The starting design is a 63-residue minibinder against an archaeal S-adenosylmethionine decarboxylase proenzyme. All structures here are models, and every binding outcome is predicted from them, not measured.

Target: MGIHIIAEFRGVDPSKISRVEVLRPILDSIVAKSGLHVVSSSFHQFQPYGVSAIYLLSESHFSVHTWPEYRYMALDIFTCGDDEPALKAFQLLLEEFKPEAVEKRIIRRDIFVGEN

Starting design: SAKEEVRFSVERFLELLADRGRASKGAKDPEDRKETEEFKETAEEFFDILLKPVEELEAAARS

Predicted complex (target, then binder):
């Protein structure tokens, strides 16, 4: 099965999302605590601040783009396996960044034979 | 489908990357543009790796 979480956080602390040297350890910890298996990751530093990041996970991905100047970050978590690690990662992101507002869309891939 | 969802993520990711780059004060600096392009290429490679298992399964099902 699988789950796809697309979200936007607004009103986040800009000091946490401005620089790769601050954001990367935070995201690495969240991904590890969620049980997601990281194959590779890449981070890019914009000047004077702002970060884009992508994690290649086992048959999955996680990406982030930040606008510290707008206290804003865009998230994408896509998994093909169990839903629990993605949901845990999203919970940990909420706890860490404590956004004042969240917009999210959660898509679950289920197979129902009797449902219309 | 999972494949369609990955393709949506690729398009969204690249659009956001372009928007982020346009907001950057380094957008006119050739070195910053080179680094942004290298990151984009890496991200595209990651997405290609994710899509490959789906394409291989589809090809195997045809045989």

The binder lays two helices across the target's β-sheet. On helix 1, Glu5 and Arg20 form salt bridges with target Arg109 and Glu69, while Ser9 and Phe13 meet a histidine-rich patch between them. On helix 2, Phe39, Phe46 and Phe47 gather around target Ile54, and Leu50 lies beside target His61. The connecting loop touches target Gln47 and Pro48. Each step mutates the working design, the best one so far.

## Step 1: positions 5 and 46

Changing glutamate 5 to arginine and phenylalanine 46 to methionine is predicted to make binding far looser. The variant cannot be placed reliably on the target. Arg5 would face target Arg109, turning a salt bridge into a likely repulsion, though neither mutation is tested alone. Both are dropped.

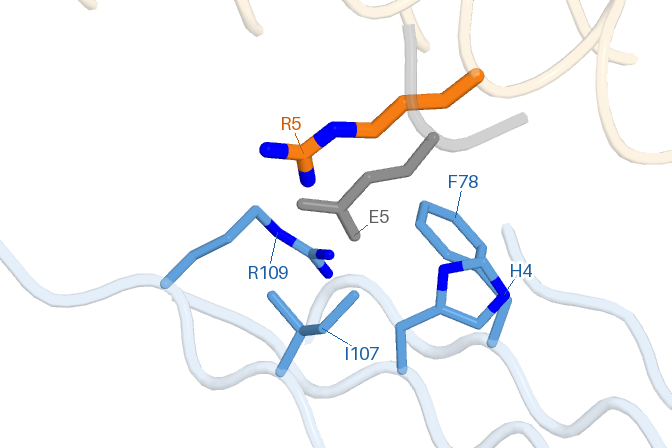
Glutamate 5 (gray) to arginine (orange), overlaid on the earlier pose, with target His4, Phe78 and Arg109 (blue). Dashes in these pictures mark polar contacts in a single prediction; the description keeps to bonds found in a majority of the models.

## Step 2: positions 27 and 50

Mutating alanine 27 to tyrosine and leucine 50 to glutamate is expected to tighten binding. Glu50 still rests against target Glu59, Ser60 and His61, and adds a hydrogen bond to His61 that leucine's side chain cannot make. This is the likelier cause, since loop position 27 has no lasting target contact before or after. Both mutations enter the working design.

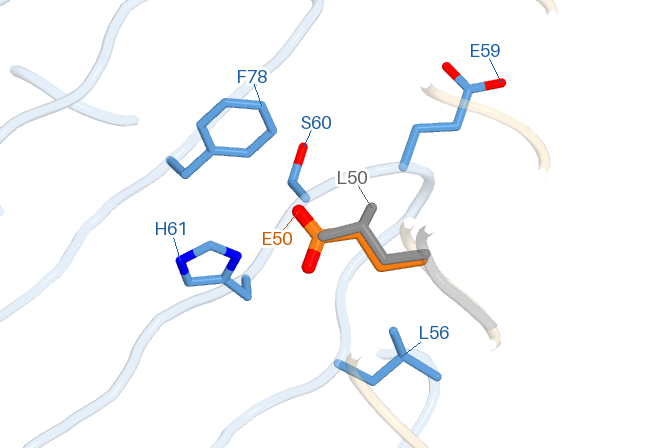
Leucine 50 to glutamate, with target Glu59, Ser60 and His61.

## Step 3: positions 21, 53 and 57

With glycine 21 to alanine, proline 53 to alanine and leucine 57 to arginine, the binder is predicted to stick better. Arg57 turns a plain contact with target Glu59 into a salt bridge and reaches target Cys80, while binder Glu50 gains a bond to the target's His61 backbone. The alanines add no contacts but may steady their helices. All three are kept.

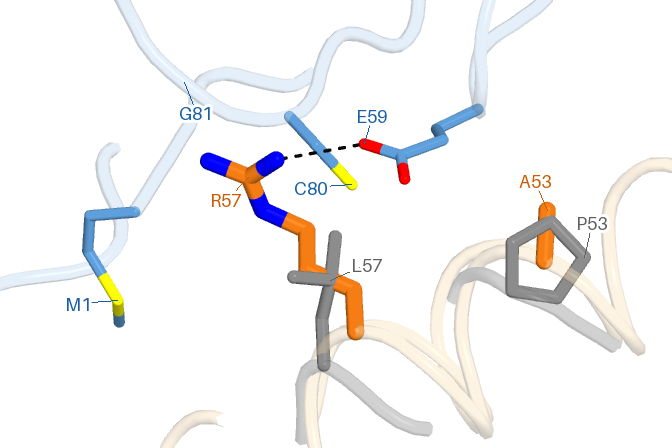
Leucine 57 to arginine and proline 53 to alanine, with target Glu59 and Cys80.

## Step 4: positions 27, 50 and 57

With tyrosine 27 to alanine, glutamate 50 to leucine and arginine 57 to leucine, modelled binding worsens. The restored leucines touch plenty of surface but give up the hydrogen bonds to target His61 and the salt bridge to Glu59. This edge of the sheet seems to reward polar partners. The working design stands.

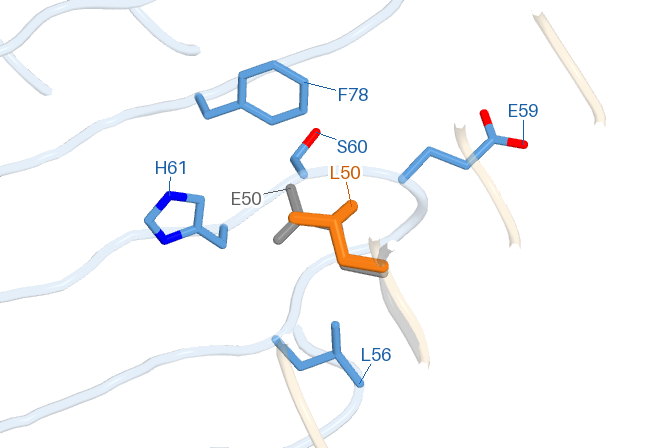
Glutamate 50 to leucine, with target Glu59, His61 and Phe78.

## Step 5: positions 5, 39 and 53

The computed effect of glutamate 5 to tyrosine, phenylalanine 39 to serine and alanine 53 to arginine is strongly detrimental. Tyr5 loses target His4 and Arg109. Phe39 covers a broad patch from target Ser42 across to Ile54, of which the small serine reaches only His44. Arg53 finds no steady partner, and the whole binder shifts. None is kept.

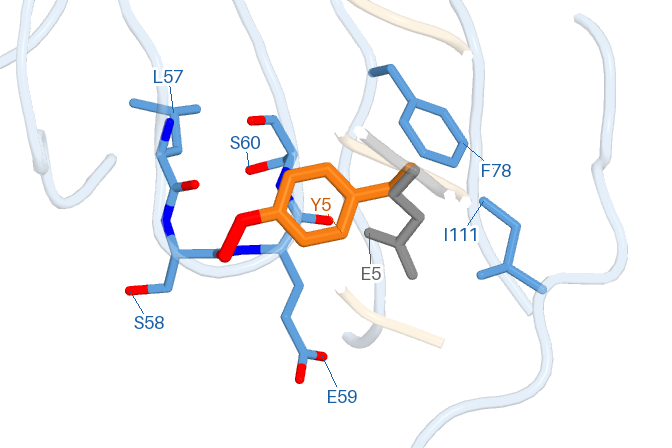
Glutamate 5 to tyrosine, with the old binder overlaid on the new pose, near target Glu59 and Phe78.

## Step 6: positions 2, 25 and 46

The variant with alanine 2 to isoleucine, lysine 25 to glutamate and phenylalanine 46 to methionine is expected to bind about as well as the working design, which stays. Met46 preserves the hydrophobic contact with target Ile54 and Leu56, casting further suspicion on Arg5 in step 1. Position 25 bonds to target Gln47 through its backbone, which glutamate also supplies. Ile2 adds packing, with no net gain for the variant.

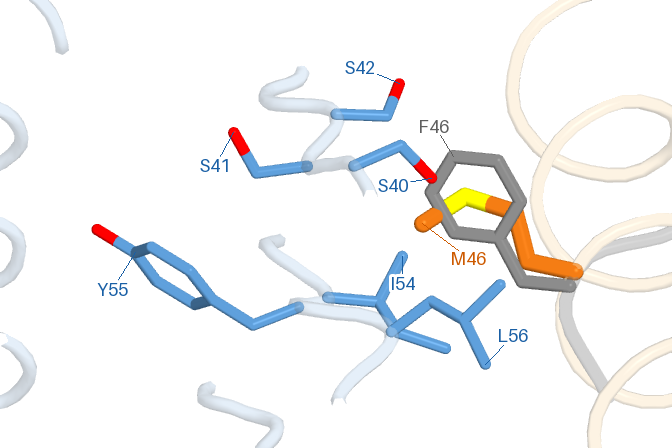
Phenylalanine 46 to methionine, with target Ser40, Ile54 and Leu56.

## Step 7: positions 5 and 50

Changing glutamate 5 to phenylalanine and glutamate 50 to aspartate is predicted to loosen binding. Phe5 lies against target Phe78 and Ile107 but forfeits the polar links to His4 and Arg109. The shorter Asp50 still bonds to target His61, though its backbone partner becomes Ser60. Either could contribute, and both are discarded.

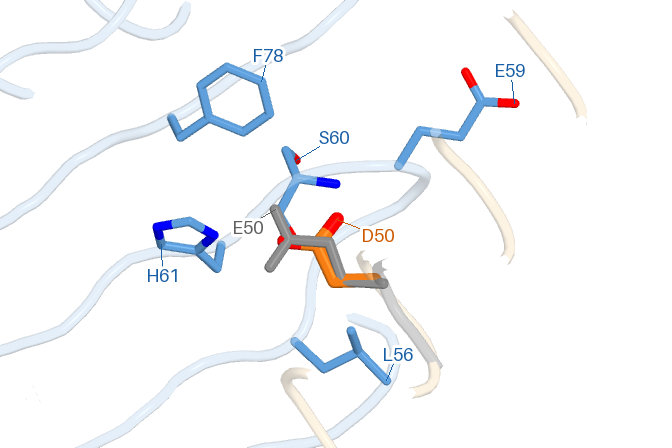
Glutamate 50 to aspartate, with target Ser60 and His61.

## Step 8: positions 6, 20 and 25

Mutating valine 6 to alanine, arginine 20 to histidine and lysine 25 to arginine weakens modelled binding. His20 stays against target Phe46 and Trp67 but, shorter and mostly uncharged, loses the Glu69 salt bridge and the bond to Thr66. Arg25 lets go of the target loop, while Ala6 still touches target Phe78. The working design is unchanged.

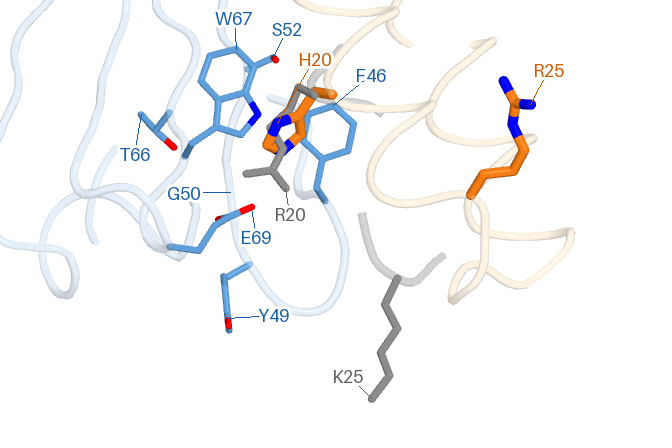
Arginine 20 to histidine and lysine 25 to arginine, with target Phe46, Trp67 and Glu69.

## Step 9: positions 39, 46 and 53

With phenylalanine 39 to leucine, phenylalanine 46 to tyrosine and alanine 53 to valine, the binder is expected to stick less well. Tyr46 keeps its packing and adds hydrogen bonds to target Ser40 and Ser41, and Val53 still meets target Glu59. Leu39, however, loses target Phe43, Ala53 and Ile54, which plausibly outweighs those bonds. The variant is set aside.

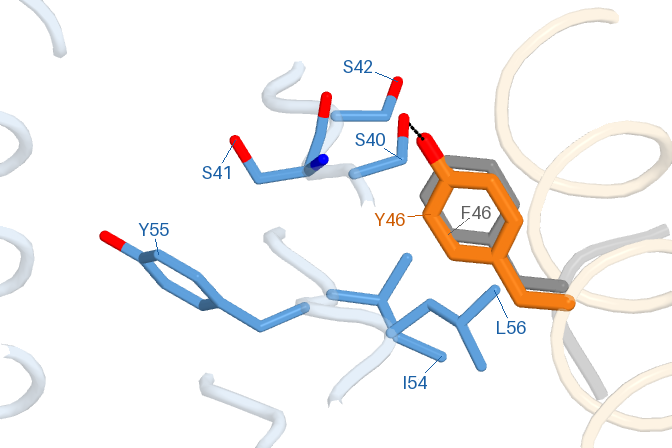
Phenylalanine 46 to tyrosine, with target Ser40, Ser41 and Ile54.

## Step 10: positions 2, 12 and 50

With alanine 2 to proline, arginine 12 to glutamine and glutamate 50 to lysine, predicted binding worsens sharply. Lys50 leaves target His61 for the backbone of Leu57 and Ser58; its amine cannot accept hydrogen bonds as a carboxylate does. Gln12 loses target Ile6 and Leu75, and Pro2 only grazes the surface. None carries forward.

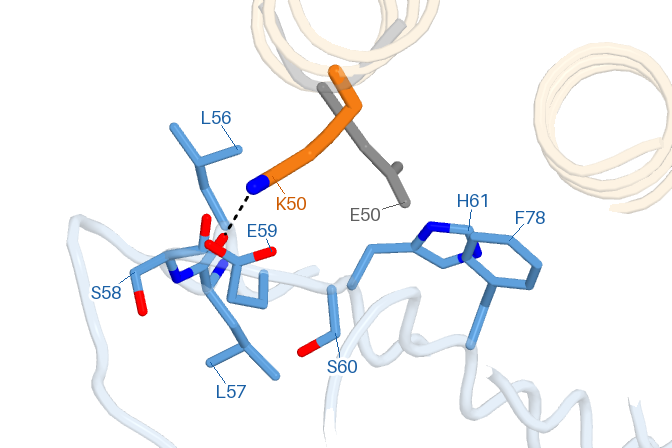
Glutamate 50 to lysine, with target Leu57, Ser58 and His61.

## Step 11: positions 12 and 25

The modelled effect of arginine 12 to proline and lysine 25 to glutamate is detrimental. Glu25 keeps the loop contacts, but Pro12 loses target Ile6 and Leu75, and binder Phe8, a turn away, also comes off Ile6. Proline lacks a backbone amide hydrogen and may distort helix 1. Both are dropped.

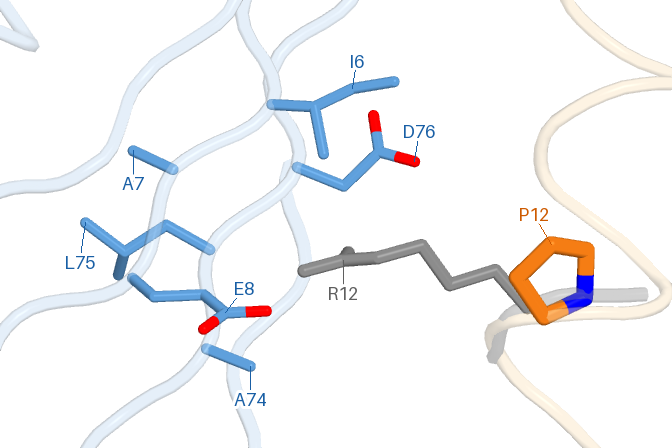
Arginine 12 to proline, with target Ile6 and Leu75.

## Step 12: positions 5, 47 and 49

The variant with glutamate 5 to aspartate, phenylalanine 47 to valine and isoleucine 49 to leucine is predicted to bind less avidly. Asp5 retains the bridge to target Arg109 but misses His4, and Val47 no longer reaches target Ile54 or His61. Leu49 still touches target Leu56, so the shortened side chains are the likelier causes. The working design stays.

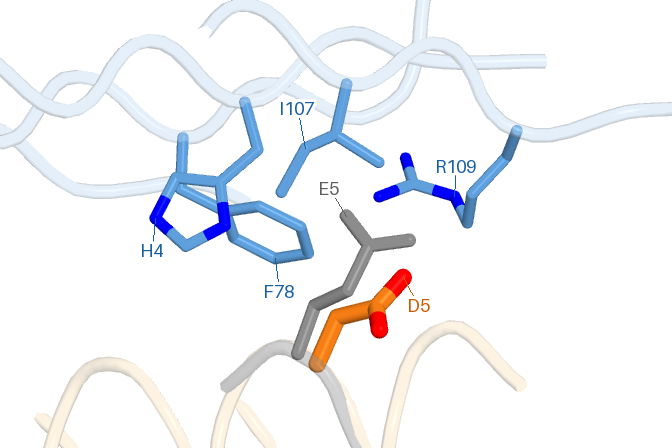
Glutamate 5 to aspartate, with target His4, Phe78 and Arg109.

## Step 13: positions 2, 13 and 23

Changing alanine 2 to lysine, phenylalanine 13 to arginine and alanine 23 to lysine loosens computed binding greatly. No dependable complex emerges, so contacts cannot be compared. Both alanines are peripheral, whereas Phe13 sits centrally on target Ile54, Ser63 and His65, where burying a charge could be costly. All are discarded.

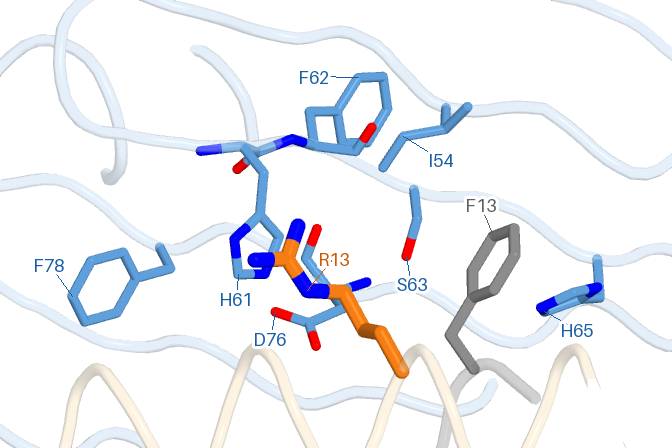
Phenylalanine 13 to arginine, overlaid on the earlier pose, with target Ile54, Ser63 and His65.

## Step 14: positions 12 and 35

Mutating arginine 12 to valine and glutamate 35 to lysine is expected to make little difference to binding. Val12 loses target Ile6 and Leu75, while position 35 brushes target His44 either way. Arg12's contacts thus look dispensable, pointing toward Lys50 in step 10 and proline itself in step 11. Neither mutation is adopted.

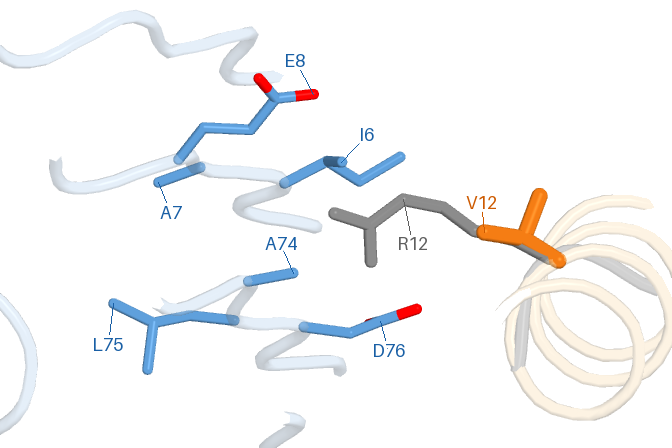
Arginine 12 to valine, with target Ile6 and Leu75.

## Step 15: positions 35 and 50

With glutamate 35 to valine and glutamate 50 to arginine, the binder is predicted to stick far worse. Val35 settles against target His44, but Arg50, like lysine earlier, abandons target His61 for nearby backbone. Binder Arg57 also loses its bridge to target Glu59. A positive charge at 50 appears to upset this polar network, and the variant is dropped.

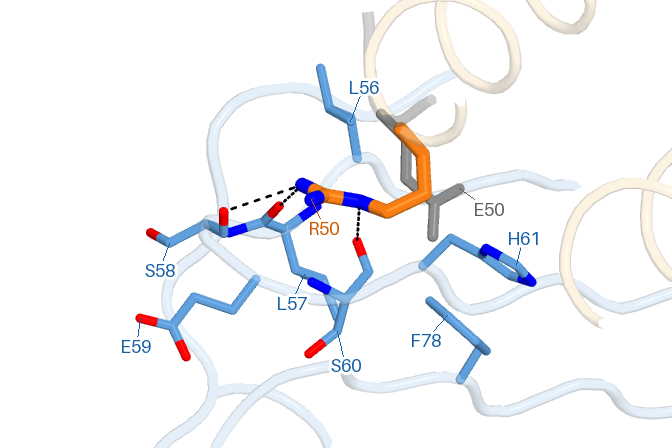
Glutamate 50 to arginine, with target Ser58, Glu59 and His61.

## Step 16: positions 2, 50 and 61

With alanine 2 to leucine, glutamate 50 to aspartate and alanine 61 to arginine, computed binding worsens. Leu2 gains contact with target Phe78 and Arg109, and binder Arg61 stays off the interface. Asp50 again trades the backbone of target His61 for that of Ser60, suggesting that length matters as well as charge. None is retained.

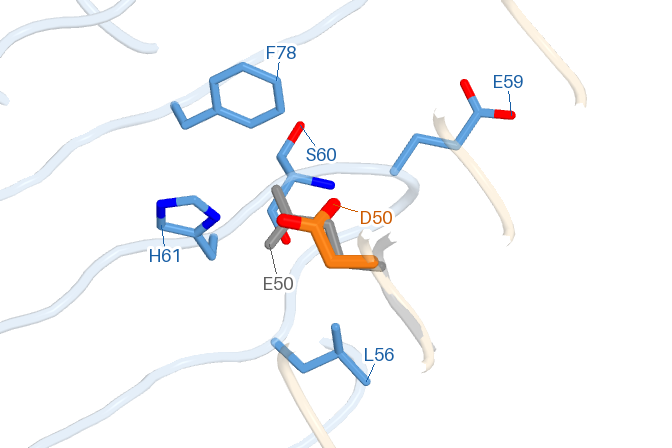
Glutamate 50 to aspartate, with target Glu59, Ser60 and His61.

## Step 17: positions 21 and 47

The predicted effect of alanine 21 to tryptophan and phenylalanine 47 to serine is severely detrimental. The binder's placement becomes uncertain, leaving only the old contacts as a guide. Serine removes the ring lying on target Ile54 and His61, and tryptophan may crowd target Phe46. Both are rejected.

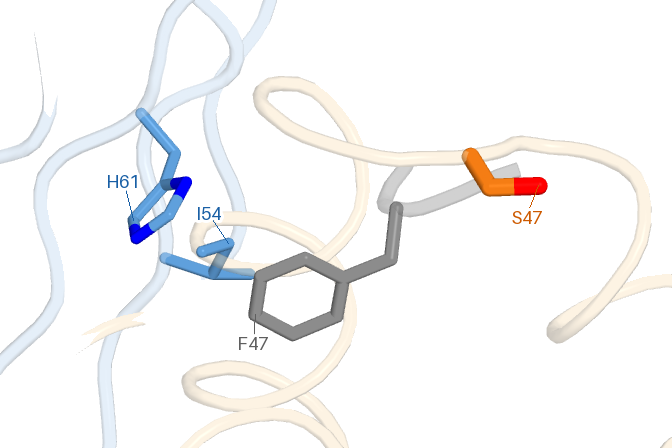
Phenylalanine 47 to serine, overlaid on the earlier pose, with target Ile54 and His61.

## The resulting design

The best design comes from step 3 and is predicted to bind far better than the start, in a confidently modelled complex. It carries Ala21, Tyr27, Glu50, Ala53 and Arg57.

Final design: SAKEEVRFSVERFLELLADRARASKGYKDPEDRKETEEFKETAEEFFDIELKAVEEREAAARS

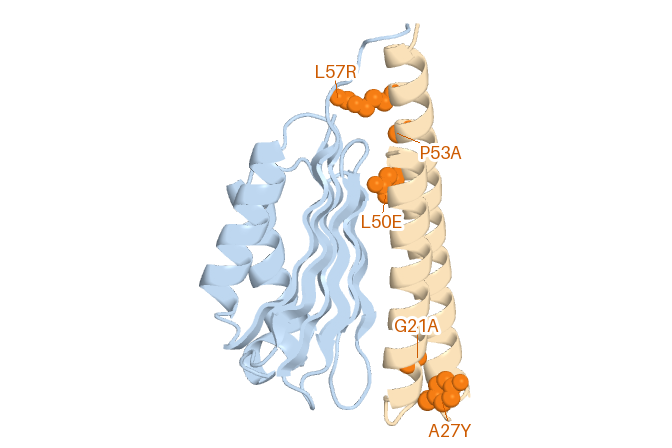
The final complex, with the target pale blue, the binder pale orange and side chains changed from the start as orange spheres.

## What this target wants

The predictions favor a hydrophobic center bordered by matched polar groups. Phenylalanines at binder positions 13, 39 and 47 cover the sheet around target Ile54, while position 46 appears to accept methionine too. At the edges, they favor long charged side chains: Glu5 for target His4 and Arg109, Arg20 for target Glu69, Glu50 for target His61 and Arg57 for target Glu59. Binder Ser9 hydrogen-bonds to target His4, His61 and Asp76, but is never varied. Positions 2, 12 and 35 look more forgiving.

The models disfavor positive charge at 5, 13 or 50, shorter acids at 5 or 50, smaller side chains at 39 or 47, and proline in the middle of helix 1. Because mutations always come in groups, each of these preferences is an inference.